User: My target is an archaeal protein with a thioredoxin-like fold, and my binder is a nanobody.

The target sequence, possibly a single domain, is: MKIEVFHSDPPCKKCQKSSEIAKKVAEEFEDITVEDFGPNDGRFDELGIMMTPTTVIEEQILKQGGVPREEEVRKAIQKFKGD

The starting nanobody is: QVQLQESGGGLVAAGGSLRLSCAASGNGSRKMPKGWYRQAPGKERELVASINLFENTLYADSVKGRFTISRDNAKNTVYLAMASLKPEDTAVYYCAANRARRSLALLTRPEDWDYWGQGTQVTVSS

Where is the site?

Expert: It spans a target strand carrying Gln60, Ile61 and Leu62, a helix carrying Ala76, Lys79 and Phe80, and a patch around Leu47 and Gly48. The nanobody's CDR1 and CDR2 loops meet the strand and helix, while CDR3 reaches Leu47. Numbering is sequential along each chain, with no antibody scheme. Every structure and outcome here is a model's prediction, untested by experiment.

User: Would you keep L107R+P110N or drop it?

Expert: Either way; predicted binding doesn't shift. Neither CDR3 position holds a steady contact with the target before or after, which probably explains the tolerance. The starting design remains the parent sequence, the best so far, on which each new design is built.

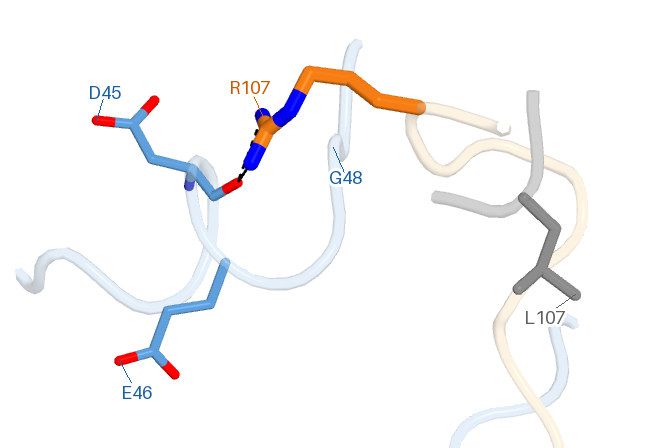
L107R near target Asp45, Glu46 and Gly48, with the old binder laid onto the new pose, the old side chain gray, the new one orange and target residues blue. Dashes in these pictures mark polar contacts in a single prediction; a bond that most other predictions lack is treated as absent in the text.

User: Should I expect L53Q to leave binding intact, or change it?

Expert: Expect it to change, much for the worse. In CDR2, Leu53 rests against target Phe80 and hydrogen-bonds through its backbone to Gln60. With glutamine there, the binder has no reliable placement. A polar amide is probably a poor substitute for leucine against that aromatic ring.

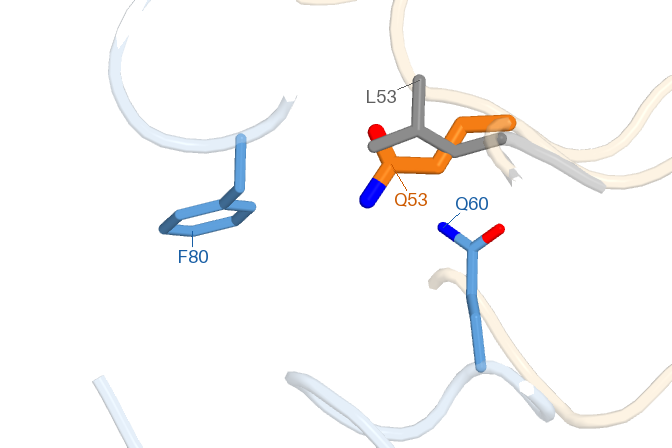
L53Q beside target Gln60 and Phe80.

User: Is my colleague right that F54N+N56D binds more poorly than the parent sequence?

Expert: Yes, it is predicted to bind far more poorly. In CDR2, Phe54 nestles among target Ile57, Gln60, Leu62 and Ala76, while Asn56 hydrogen-bonds to the backbone of Ile61 and Leu62. The variant finds no convincing fit. Losing a large hydrophobic group and an amide donor could both matter, and this design can't separate them.

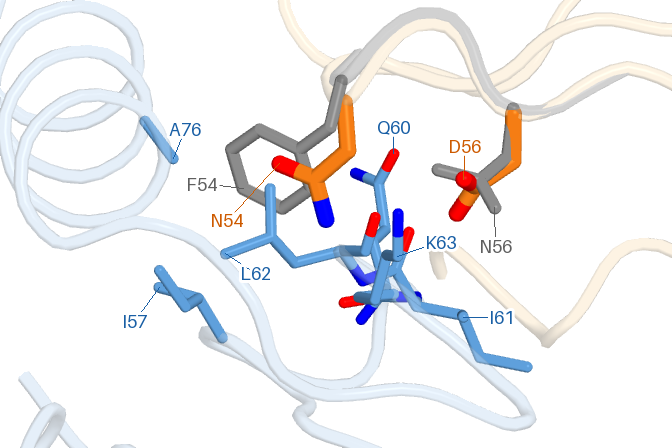
F54N+N56D laid onto the earlier pose, near target Ile57, Gln60, Ile61, Leu62 and Ala76.

User: How does K31I+P33L alter the way the binder recognises the target?

Expert: Predicted recognition is about the same, so the parent sequence stays. In CDR1, Ile31 loses the lysine's hydrogen bond to the backbone of target Phe80, but still touches that residue and keeps its own backbone bond to Gln60. Leu33 lies against Gln60 as proline does. The preserved contacts may be enough.

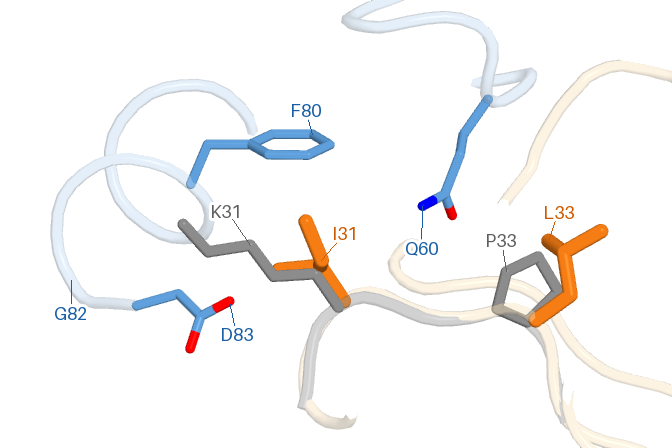
K31I+P33L beside target Gln60, Phe80 and Asp83.

User: Would N52V bind any differently from the parent sequence?

Expert: Yes, far more weakly in the prediction, with no dependable docking. Asn52 in CDR2 lies against target Gln60 and hydrogen-bonds to the backbone of Ile61. Valine's side chain can't make that bond, which may be what positions the loop along the strand.

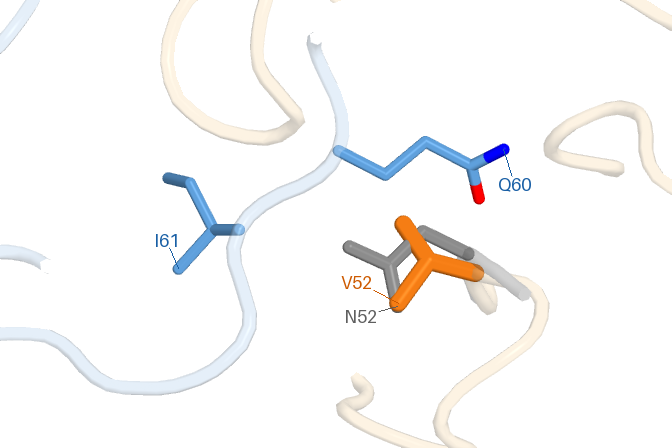
N52V beside target Gln60 and Ile61.

User: Is S103Y one to keep or drop?

Expert: Either would do, as computed binding holds level, and it isn't carried forward. Ser103 in CDR3 touches target Leu47 and hydrogen-bonds to its backbone. Tyrosine gives up the bond but touches both Leu47 and Ile61, plausibly an even trade.

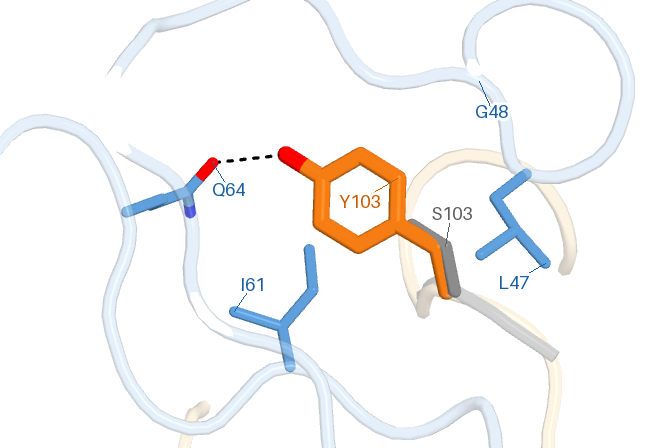
S103Y near target Leu47, Gly48 and Ile61.

User: Should I expect E55R to change binding?

Expert: No, expect it to stay essentially intact. Glu55 in CDR2 only grazes target Lys79. Arginine puts a like charge near that lysine with no evident penalty, perhaps because both flexible side chains can turn toward water. The parent sequence keeps its glutamate.

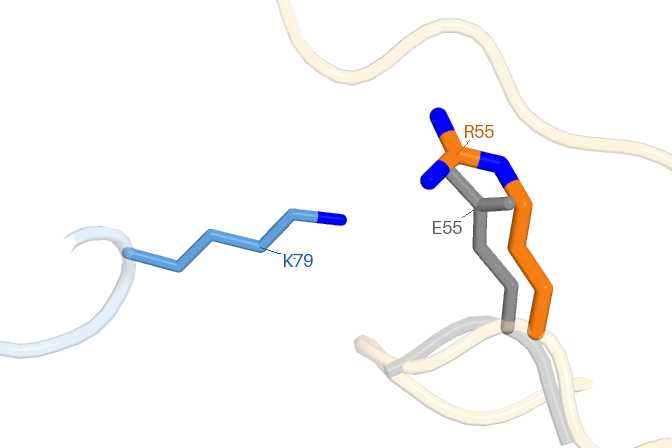
E55R beside target Lys79.

User: My colleague thinks A105N binds more poorly than the parent sequence. Is that true?

Expert: No, it is predicted to bind more strongly, and it becomes the parent sequence. Ala105 in CDR3 scarcely reaches target Gly48. Asparagine hydrogen-bonds to the Gly48 backbone and sits against both Gly48 and Met50. Glycine leaves its backbone accessible, which likely suits a short amide.

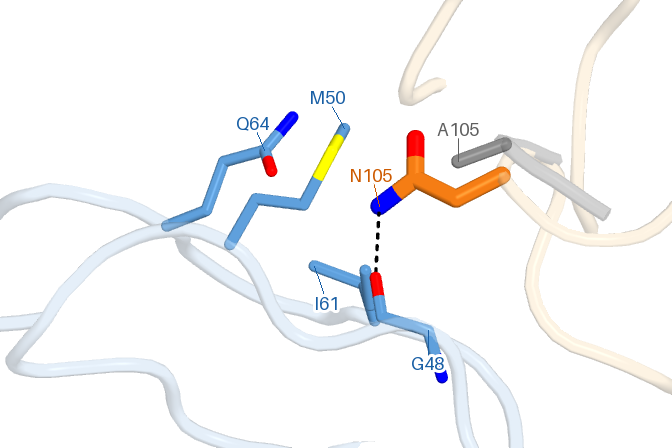
A105N beside target Gly48 and Met50.

User: What does N52D+L106M do to recognition?

Expert: Predicted recognition worsens sharply, and no trustworthy complex emerges. The parent sequence has Asn52 bonded to the backbone of target Ile61, and Leu106 in CDR3 against Leu47 and Gly48. Aspartate adds a charge and lacks the amide donor, so I suspect it more than the mild methionine substitution, though neither is tried alone.

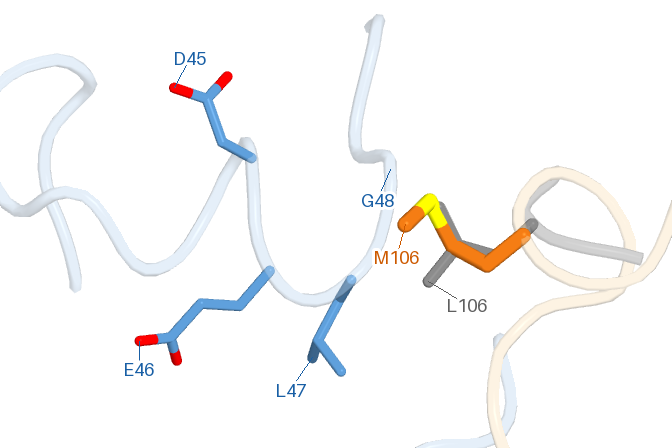
L106M near target Glu46, Leu47 and Gly48.

User: Would N105D+L106H bind any differently?

Expert: Yes, more weakly in the model. Asp105 holds none of the asparagine's contacts with target Gly48 and Met50, and His106 touches Gly48 but loses Leu47. A backbone bond between binder Ser103 and target Glu59 also goes. Either substitution could be loosening CDR3, and nearby target Asp45 and Glu46 may disfavor another negative charge.

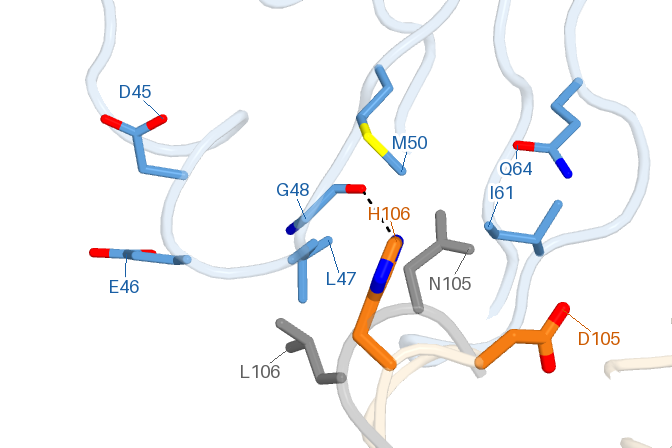
N105D+L106H near target Asp45, Glu46, Leu47, Gly48 and Met50.

User: Would you keep N52L or drop it?

Expert: Drop it; predicted binding suffers badly and the binder has no settled position. Leucine is close to asparagine in size but can't hydrogen-bond to the backbone of target Ile61. Together with the valine and aspartate designs, this suggests that binder position 52 needs the amide itself.

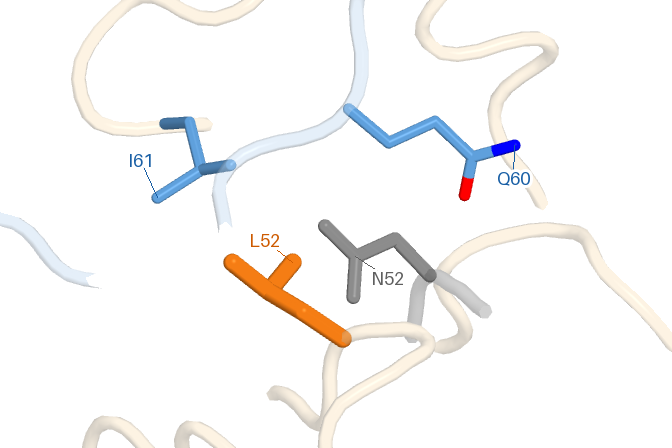
N52L beside target Gln60 and Ile61.

User: Should I expect K31Y to leave binding intact, or change it?

Expert: Expect a change for the worse. In the current parent sequence, Lys31 forms a salt bridge with target Asp83 and hydrogen-bonds to the Phe80 backbone. Tyrosine lies against both residues but makes neither bond. Since isoleucine is tolerated in an earlier paired design, the lost charge may not be the whole explanation; the ring's bulk could matter too.

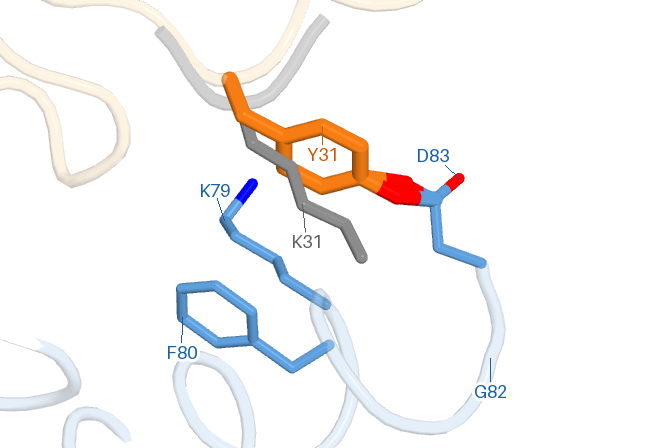
K31Y near target Lys79, Phe80 and Asp83.

User: Is it true, as my colleague thinks, that L53Y binds more poorly than the parent sequence?

Expert: No, the prediction is stronger binding, making this the new parent sequence. Tyr53 keeps the leucine's contacts with target Gln60 and Phe80, extends over Lys79 and Asp83, and hydrogen-bonds to Asp83 and the Lys79 backbone. Binder Lys31 also gains contacts with Asp83, and Phe54 with Phe80. A ring tipped with a hydroxyl seems well suited to this helix end, where a hydrophobic surface meets polar groups.

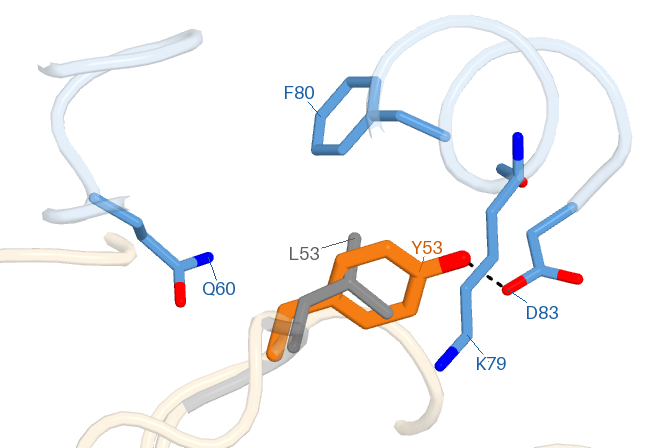
L53Y beside target Gln60, Lys79, Phe80 and Asp83.

User: How does N56L+R101S alter recognition?

Expert: Predicted recognition improves, and both substitutions enter the parent sequence. Leu56 gives up the asparagine's hydrogen bonds to the backbone of target Ile61 and Leu62, and rests against Ile61 and Gln64. In CDR3, Ser101 touches Gln60 as arginine does. Better hydrophobic packing could explain the gain, but so could shedding a bulky charge, and neither substitution is isolated.

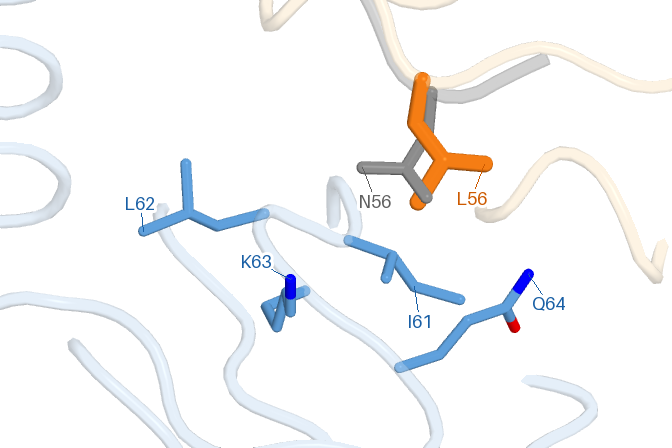
N56L near target Ile61, Leu62 and Gln64.

User: Would F54I bind any differently from the parent sequence?

Expert: Yes, far more weakly by prediction, with no credible binding arrangement. Binder Phe54 now spans target Ile57, Gln60, Leu62, Ala76 and Phe80, between strand and helix. Isoleucine is hydrophobic too, but it is shorter and branches near the backbone, so it probably can't fill that pocket.

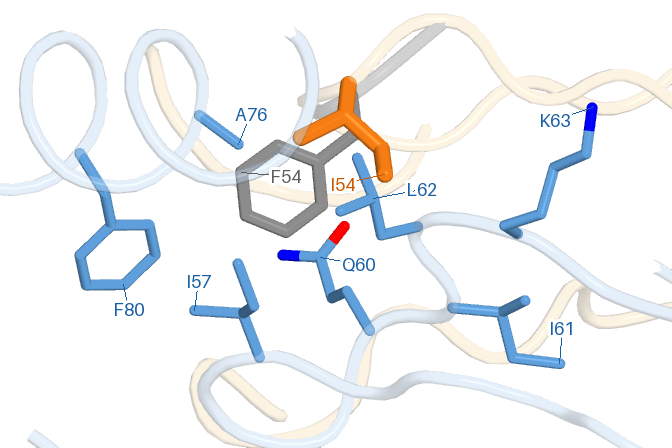
F54I laid onto the earlier pose, near target Ile57, Gln60, Leu62, Ala76 and Phe80.

User: Keep or drop F54L+S101R?

Expert: Drop it; computed binding suffers. Leu54 retains most of the pocket contacts but doesn't reach target Ile57, while Arg101 touches Gln60 as serine does. Binder Lys31 loses its hydrogen bonds to the backbone of Phe80 and Asp83, although Asn105 gains one to Gln64. An underfilled pocket is a plausible cause, but the restored arginine may contribute.

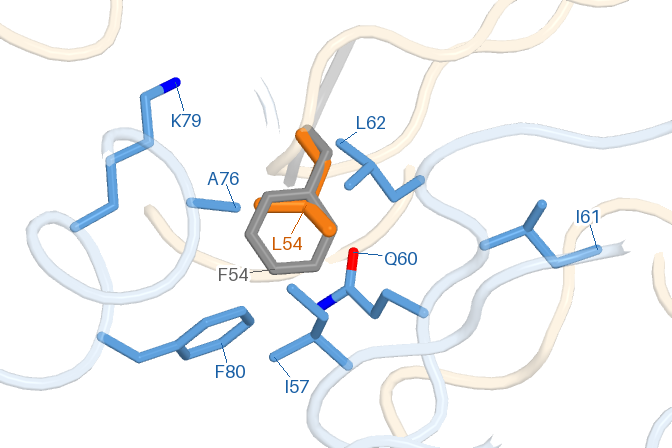
F54L among target Ile57, Gln60, Leu62, Ala76 and Phe80.

User: Should I expect Y53K to leave binding intact?

Expert: No, expect it to become much worse. Lys53 keeps the backbone bond to target Gln60 and still lies along Lys79 and Phe80, but loses the tyrosine's bond to the Lys79 backbone and all contact with Asp83. Binder Lys31 loses its bonds to the Phe80 and Asp83 backbone too. A flexible, charged chain probably covers Phe80 poorly, and Lys79 may repel it.

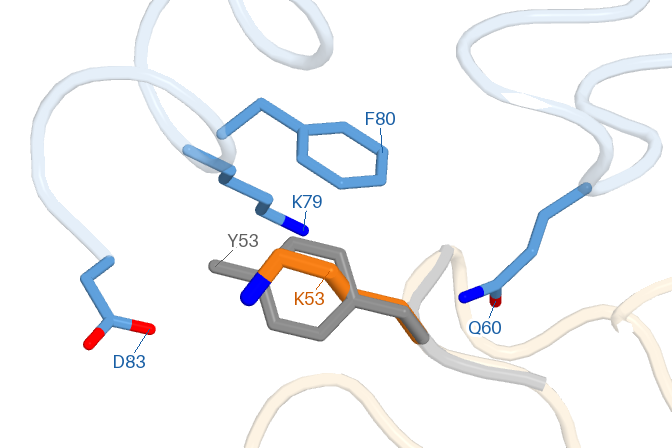
Y53K beside target Gln60, Lys79, Phe80 and Asp83.

User: My colleague thinks Y53D binds more poorly than the parent sequence. Is that so?

Expert: Yes, far more poorly in the prediction, which offers no firm placement. Aspartate lacks the ring that lets Tyr53 cover target Lys79 and Phe80, and could bring a negative charge near Asp83. Glutamine, lysine and aspartate all fare badly here, suggesting that hydrophobic bulk matters more than either charge.

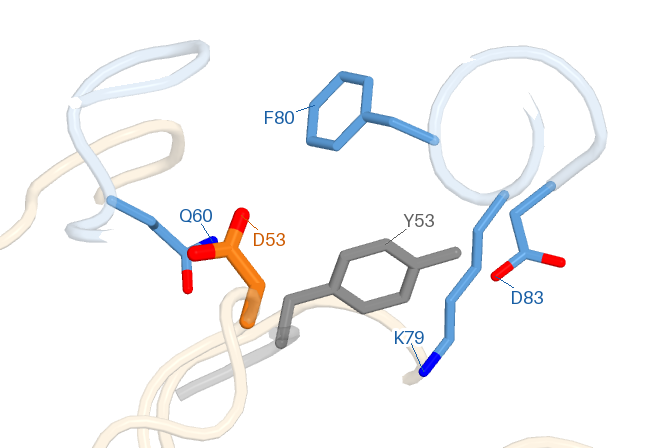
Y53D laid onto the earlier pose, near target Gln60, Lys79, Phe80 and Asp83.

User: Which design is best overall?

Expert: The one carrying L53Y+N56L+R101S+A105N. It is predicted to bind far better than the starting nanobody, and its interface is modelled with confidence.

Its sequence is: QVQLQESGGGLVAAGGSLRLSCAASGNGSRKMPKGWYRQAPGKERELVASINYFELTLYADSVKGRFTISRDNAKNTVYLAMASLKPEDTAVYYCAANRASRSLNLLTRPEDWDYWGQGTQVTVSS

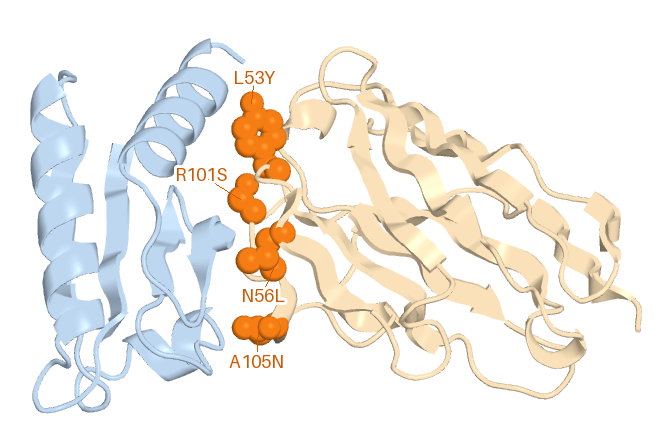
The final complex, with the target pale blue, the binder pale orange and the side chains that differ from the start as orange spheres.

User: What does this target want from a binder?

Expert: The predictions favor an interface centered on binder positions 52 to 54: an asparagine amide at 52 for the backbone of target Ile61, tyrosine at 53 to cover Phe80 and bond with Lys79 and Asp83, and phenylalanine at 54 to fill the pocket between strand and helix.

Around that core, they favor binder Asn105 against target Gly48 and Met50, and Leu56 with Ser101 as a pair. Binder Lys31 at the helix end and Leu106 against target Leu47 look worth retaining. Binder positions 33, 55, 103, 107 and 110 appear tolerant of the substitutions tried.

They disfavor replacing the binder's amide at 52, putting glutamine or a charge at 53, shrinking the ring at 54, placing tyrosine at 31, and combining aspartate at 105 with histidine at 106.